Scientist: The target is the bacterial transcriptional regulator MntR: MEEKLSKSLEDYLEAILIIKKQKGEVRVKDLMSFFNYKVSSVNQAIKQLKAKELVEHESYGNIKLTEKGKNLAKQVYKKHTLLVEFLSSILQIEQNIAERDACSFEHFIHEETYRKFKKMVKFFNKNTECLKLLQKIIGEEK

The starting design is a 64-residue minibinder: NEEEEEEKRERNYRILREFFEDVFEPFFRLAEKAKNGSVSRSDLREFYRKVMALYEKFAAELAQ

Predicted starting complex, target first:
Amino acid sequence: MEEKLSKSLEDYLEAILIIKKQKGEVRVKDLMSFFNYKVSSVNQAIKQLKAKELVEHESYGNIKLTEKGKNLAKQVYKKHTLLVEFLSSILQIEQNIAERDACSFEHFIHEETYRKFKKMVKFFNKNTECLKLLQKIIGEEK
Amino acid sequence: NEEEEEEKRERNYRILREFFEDVFEPFFRLAEKAKNGSVSRSDLREFYRKVMALYEKFAAELAQ
Repeated sequence: MEEKLSKSLEDYLEAILIIKKQKGEVRVKDLMSFFNYKVSSVNQAIKQLKAKELVEHESYGNIKLTEKGKNLAKQVYKKHTLLVEFLSSILQIEQNIAERDACSFEHFIHEETYRKFKKMVKFFNKNTECLKLLQKIIGEEK
Repeated sequence: NEEEEEEKRERNYRILREFFEDVFEPFFRLAEKAKNGSVSRSDLREFYRKVMALYEKFAAELAQ
């Protein structure tokens, strides 16, 4: 049974995945800017992630996810994207609020809960007439 | 401290588990009606109102 990461370390793994997608490489300065944190805080987090074999980082080099680190980052990210889709696309909550709440919620979702939630989102995506009617009703309630 | 952070984490897990389990009930009823016929406007309004009430309750509890 895998040891559970802190929310803060999961945030770092997710951020590394996102920055890699955006910029092609990840450096300590990128994480400092992403979180608006001091270098000492970022270095401490990277040290902890290295000790857990989730990232690789040589002095002055790029930060890279290991295979294990990438898998964990993707698990957090898939929950994030699913929650944003539910809150914004289905419930029509404003995008910025949906993103903020998804970031808060994603760390607390177990895999079984994720699978059930994914079925709910898939139902609406496959039943587009039902989704359109729901969205019309939501607009009337606003 | 570390003990307070763990207690808050445990509370948040409990709150989130309750939220998702409560949302699944109105969804399963909606899905069953879709299998047996069509989903009415009234069914969708009920689903939306229940889900939004749960979402707002959960958000308030996490803010504490």

What does the site look like?

Colleague: It is mostly helical and hydrophobic. The binder's first helix runs past target F105, F108, F117, M120 and F123. Its second meets target F86, L91, L134 and I137, along with acidic D101, E140 and E141. All structures and binding effects here are computed predictions, with no experimental test.

Scientist: How does the candidate with R9->D fare?

Colleague: It ranks better than the start and becomes the running best. In the first helix, binder R9 sits near the like-charged target K4. Aspartate instead forms a salt bridge with target K7 and touches F108, so reversing the charge probably relieves a repulsion.

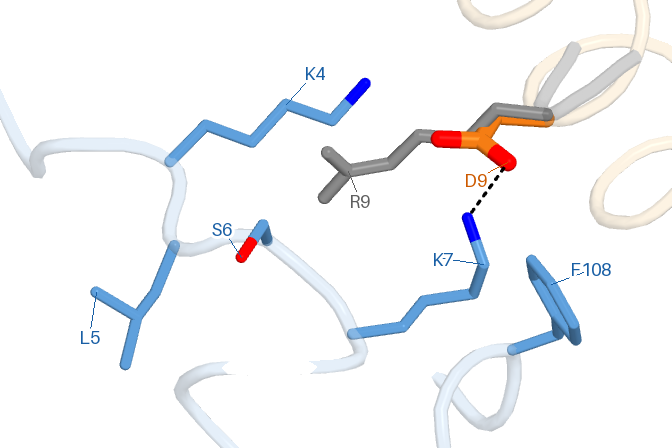
Binder R9->D, with the old side chain gray, the new orange, and target residues including K4, K7 and F108 blue. Dashes in these pictures mark polar contacts in a single prediction; some don't hold up in repeat predictions, and the text doesn't count them.

Scientist: What about R17->Q, further along that helix?

Colleague: The predicted effect is positive, and the substitution is kept. The arginine has no stable partner, whereas glutamine hydrogen-bonds to target T113 and the F108 backbone while resting against H110. Its shorter, neutral side chain seems to suit these polar groups.

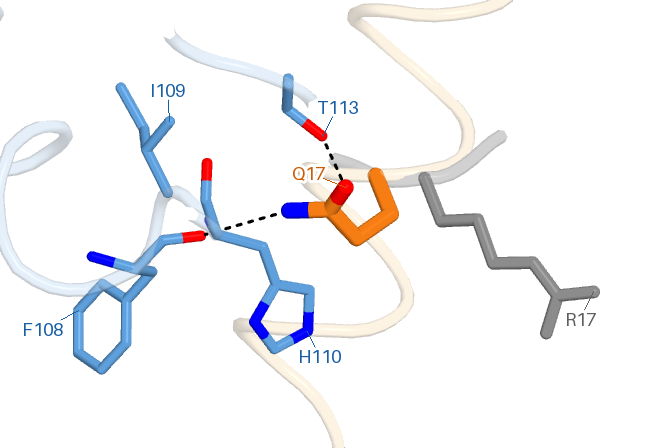
Binder R17->Q beside target F108, H110 and T113.

Scientist: And V39->G + Y55->L?

Colleague: That pair scores far below the running best and is dropped. Binder Y55, in the second helix, lies against target L87, I93 and F105 and hydrogen-bonds to D101. Leucine, with no ring or hydroxyl, retains only L87 and F105. Glycine in the binder's loop also gives up a faint contact with target C130. The tyrosine looks like the larger loss, though neither change is isolated.

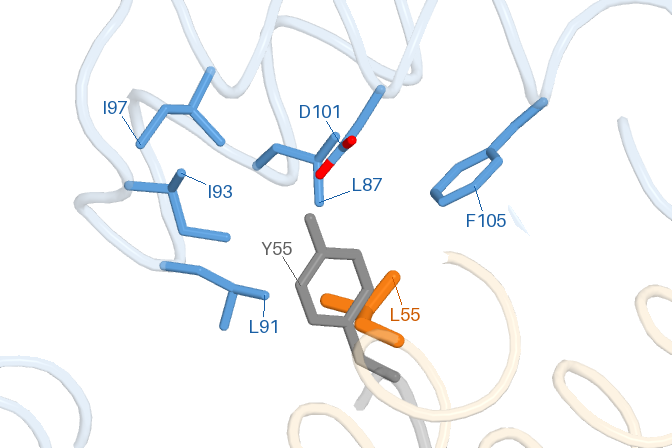
Binder Y55->L among target L87, I93, D101 and F105.

Scientist: What happens with D9->E + R45->K, which preserves both charges?

Colleague: It ranks worse, so neither stays. Binder position 9 touches target F108 either way. In the second helix, lysine keeps arginine's contact with target I137 and salt bridge to E141, but loses the bridge to E140. That visible difference need not be the cause, since both positions change together.

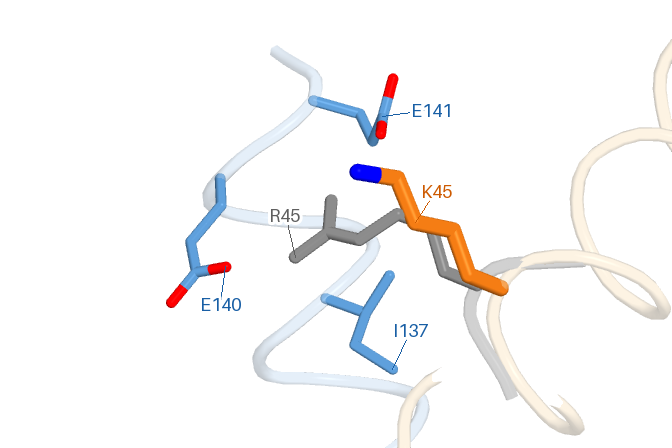
Binder R45->K near target I137, E140 and E141.

Scientist: How about Y13->N + F27->Y + F58->A?

Colleague: This candidate is superior by the score, and all three carry forward. Binder N13 hydrogen-bonds to target H110, replacing tyrosine's bond to the H107 backbone and its contacts with F108 and H110. Binder Y27 keeps an aromatic ring against target M120 and F123. Binder F58 has no lasting contact to lose, and alanine just grazes target F105. Elsewhere, binder F19 reaches target F105. No single substitution can take the credit.

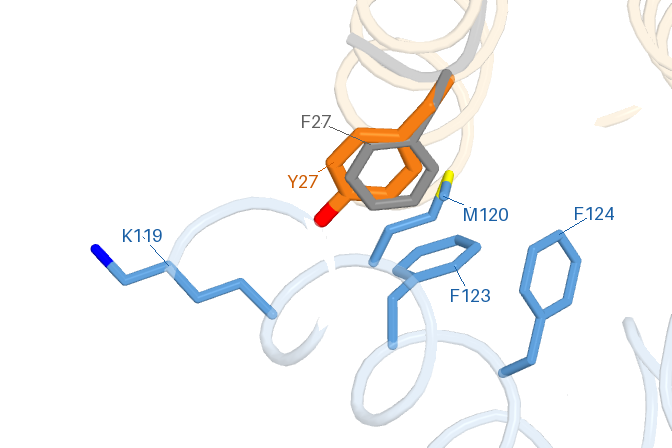
Binder F27->Y beside target M120, F123 and F124.

Scientist: What does R45->P + R49->K do?

Colleague: The predicted effect is strongly negative, and the pair is discarded. The binder's arginines form salt bridges with target E141, and R45 also with E140. The altered binder cannot be placed reliably, so its contacts are unknown. Proline lacks a backbone hydrogen-bond donor and plausibly disrupts the second helix.

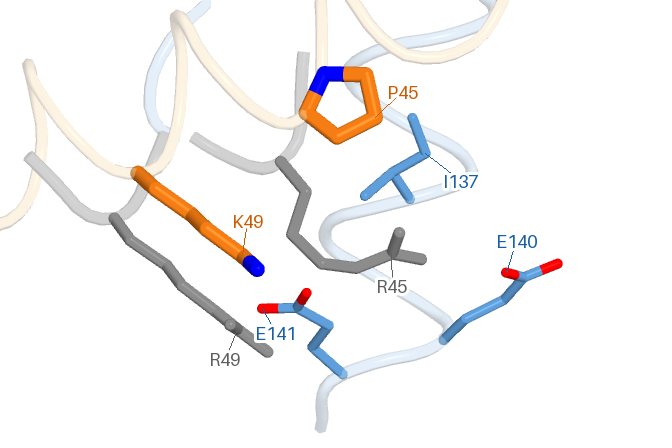
Binder R45->P + R49->K with target I137, E140 and E141.

Scientist: And A34->G + R41->H + R45->H?

Colleague: It ranks far worse, leaving the running best unchanged. Glycine loses alanine's contact with target F123 and may loosen the first helix. Both histidines touch target I137, and binder H45 hydrogen-bonds to target E141, but the salt bridges from binder positions 41, 45 and 49 all disappear. Histidine is mostly uncharged, so weaker attraction to this acidic patch may contribute.

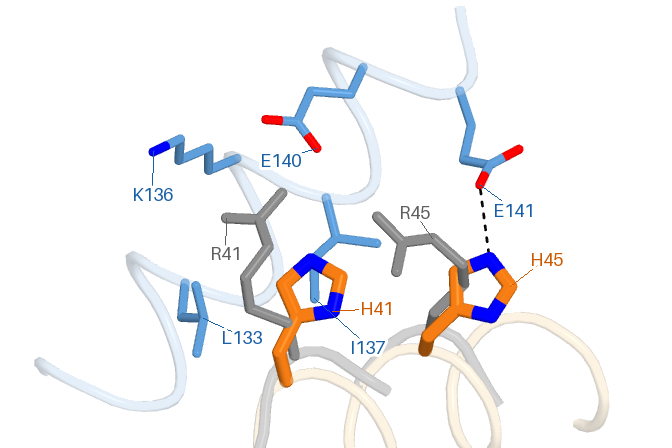
Binder R41->H + R45->H facing target I137, E140 and E141.

Scientist: What about V23->Y alone?

Colleague: It is far inferior by the score, so valine stays. In the first helix, valine sits against target M120, which tyrosine only skims. Binder F19 and A31 also lose target F105 and F123, respectively. The large ring probably fits poorly and shifts the helix.

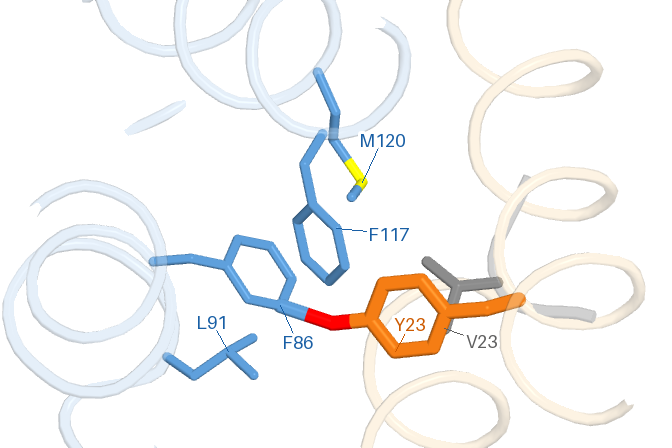
Binder V23->Y among target F86, L91, F117 and M120.

Scientist: How does F47->E compare?

Colleague: It scores far below the running best and is rejected. From the second helix, phenylalanine covers target F124 and L134, while the glutamate version has no trustworthy bound arrangement. Burying a charge against those hydrophobic residues is likely costly.

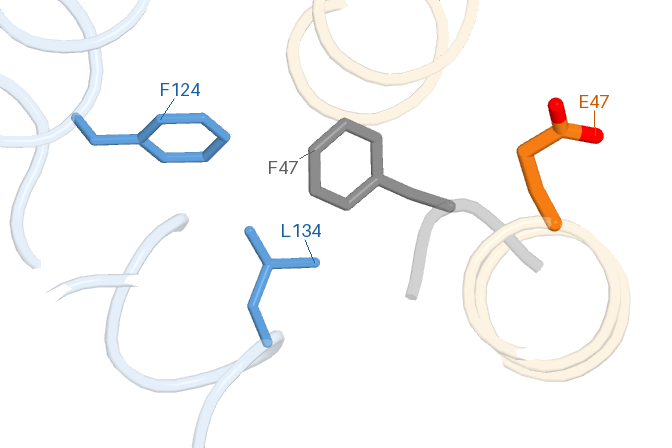
Binder F47->E beside target F124 and L134.

Scientist: What comes of F19->V + A31->L + R45->L?

Colleague: The predicted effect is negative, and none is retained. Valine at binder position 19 no longer reaches target F105. Leucine at 31 meets target F123, as alanine does. Leucine at 45 still touches target I137 and E141 but cannot form salt bridges. The lost ring or the lost charge could matter.

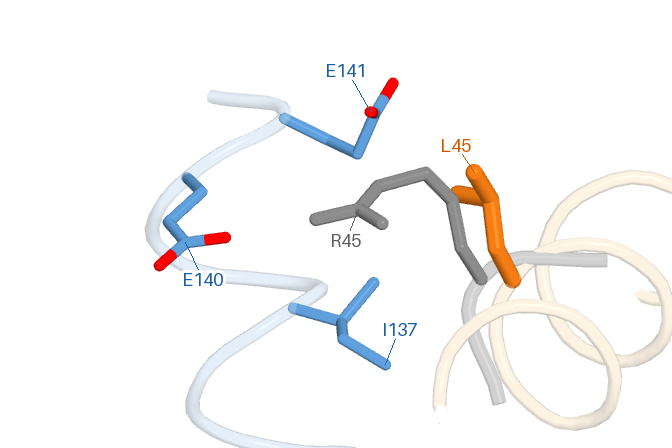
Binder R45->L near target I137, E140 and E141.

Scientist: And A59->F, near the end of the second helix?

Colleague: It ranks worse, so alanine remains. Phenylalanine makes fuller contact with target D101 and F105, which alanine merely brushes, but binder F19 loses target F105. The new ring may simply displace a useful contact.

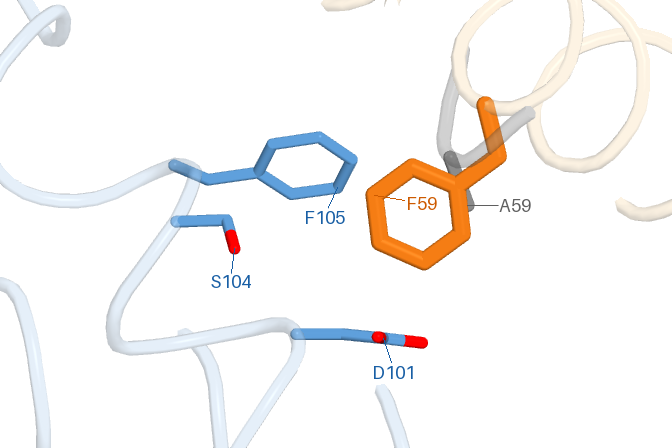
Binder A59->F beside target D101, S104 and F105.

Scientist: What about N13->D + F24->L?

Colleague: This candidate scores above the running best and replaces it. Aspartate keeps the hydrogen bond to target H110 and adds contact with F108. Leucine meets target K116 and F117, as phenylalanine does. Nearby, binder E21 gains a hydrogen bond to target T113, and binder V23 reaches target F117. The first helix may settle more snugly, through either substitution or both.

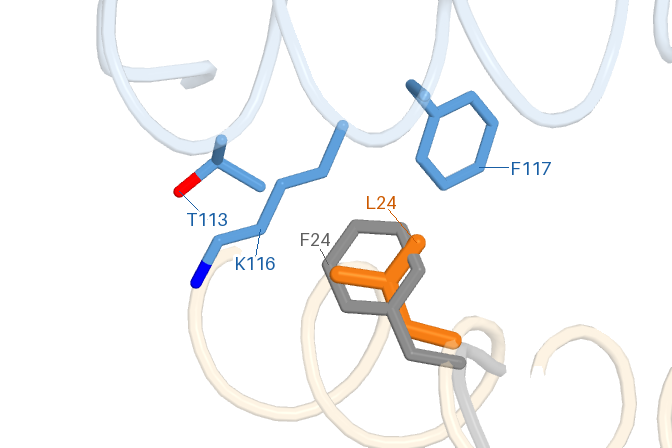
Binder F24->L near target T113, K116 and F117.

Scientist: How does S38->E do?

Colleague: It ranks about level and is not adopted. Neither side chain engages the target from this binder loop. The bond between binder E21 and target T113 disappears, apparently at little cost.

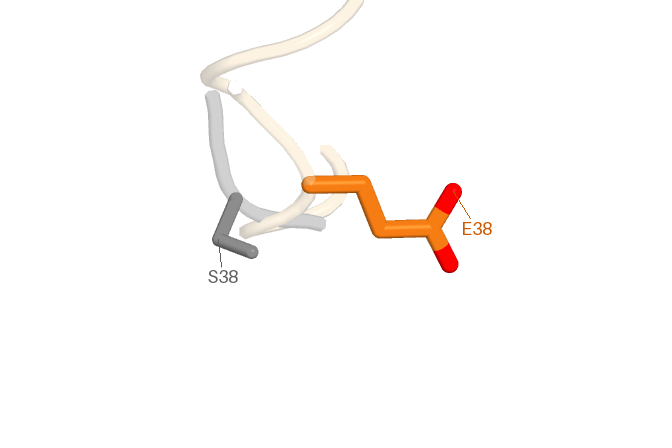
Binder S38->E, with no target residue near enough to draw.

Scientist: And N12->E + E25->N + L54->A?

Colleague: The predicted effect is positive, and all three join the running best. Binder position 12 touches target F108 before and after, while 25 and 54 have no consistent contact in either form. Binder F20, V23 and F28 gain target F108, F86 and K116, respectively, but binder F20 loses target L83 and F105, and binder Q17 loses target H110. These mixed shifts don't clearly explain the gain.

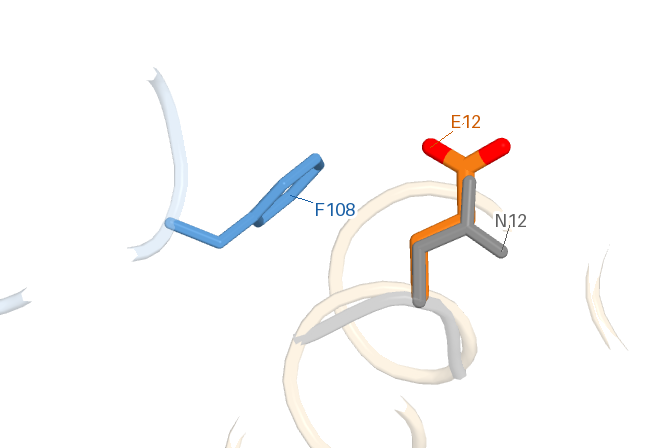
Binder N12->E next to target F108.

Scientist: What happens with R41->S + R49->Q + V51->L?

Colleague: It is inferior by the score and is set aside. Serine trades target I137 and the E140 salt bridge for contact with L133. Glutamine loses the bridge to target E141, while leucine keeps valine's contacts with F86 and L91. Removing two positive charges opposite the acidic patch is a plausible cause.

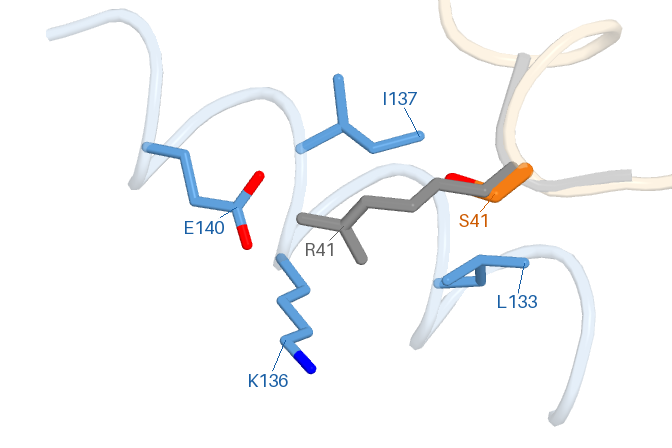
Binder R41->S near target L133, I137 and E140.

Scientist: And R45->H by itself?

Colleague: It roughly ties with the running best, which keeps arginine. Histidine still touches target I137 and replaces the salt bridges to E140 and E141 with a hydrogen bond to E141. Those bridges therefore seem dispensable while binder R41 and R49 keep theirs. The earlier drop with A34->G + R41->H + R45->H probably reflects the other substitutions or the combination.

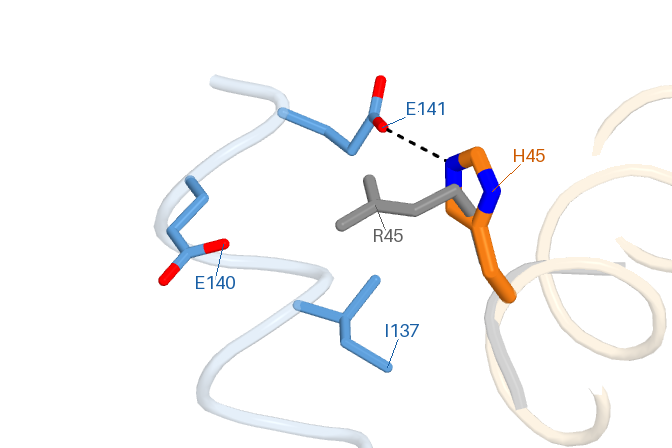
Binder R45->H beside target I137, E140 and E141.

Scientist: Which design is best overall?

Colleague: The one carrying R9->D + N12->E + Y13->D + R17->Q + F24->L + E25->N + F27->Y + L54->A + F58->A. It ranks far better than the start, and its interface is predicted with confidence: NEEEEEEKDEREDRILQEFFEDVLNPYFRLAEKAKNGSVSRSDLREFYRKVMAAYEKAAAELAQ

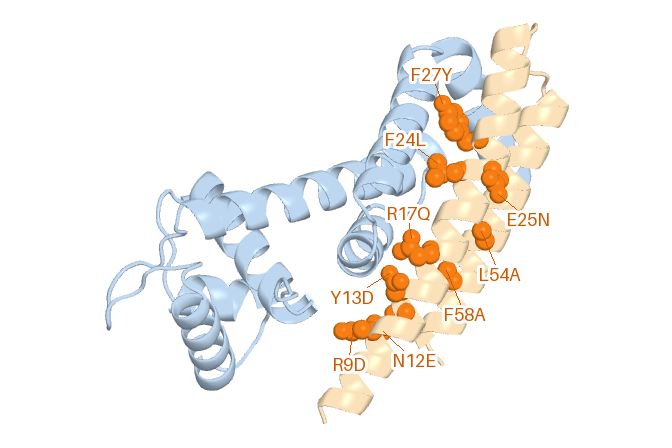
The final complex, with the target pale blue, the binder pale orange, and side chains that differ from the start as orange spheres.

Scientist: So what does this target want from a binder?

Colleague: The predictions favor a hydrophobic face with matching polar edges. On the binder's first helix, L16, F19 and F20 cover the region around target F105 and F108, while binder V23, L24 and Y27 span target F117, M120 and F123. Binder position 23 does better with compact valine than tyrosine, and aspartate at 9 and glutamine at 17 each outrank arginine.

On the second helix, they favor hydrophobic L44, F47 and V51, plus a tyrosine at 55 that can hydrogen-bond to target D101. Binder arginines at 41 and 49 appear to suit target E140 and E141, while binder position 45 tolerates histidine.

They disfavor a negative charge at binder position 47, bulky rings at 23 or 59, and probably proline within the second helix or the removal of several positive charges facing the acidic patch.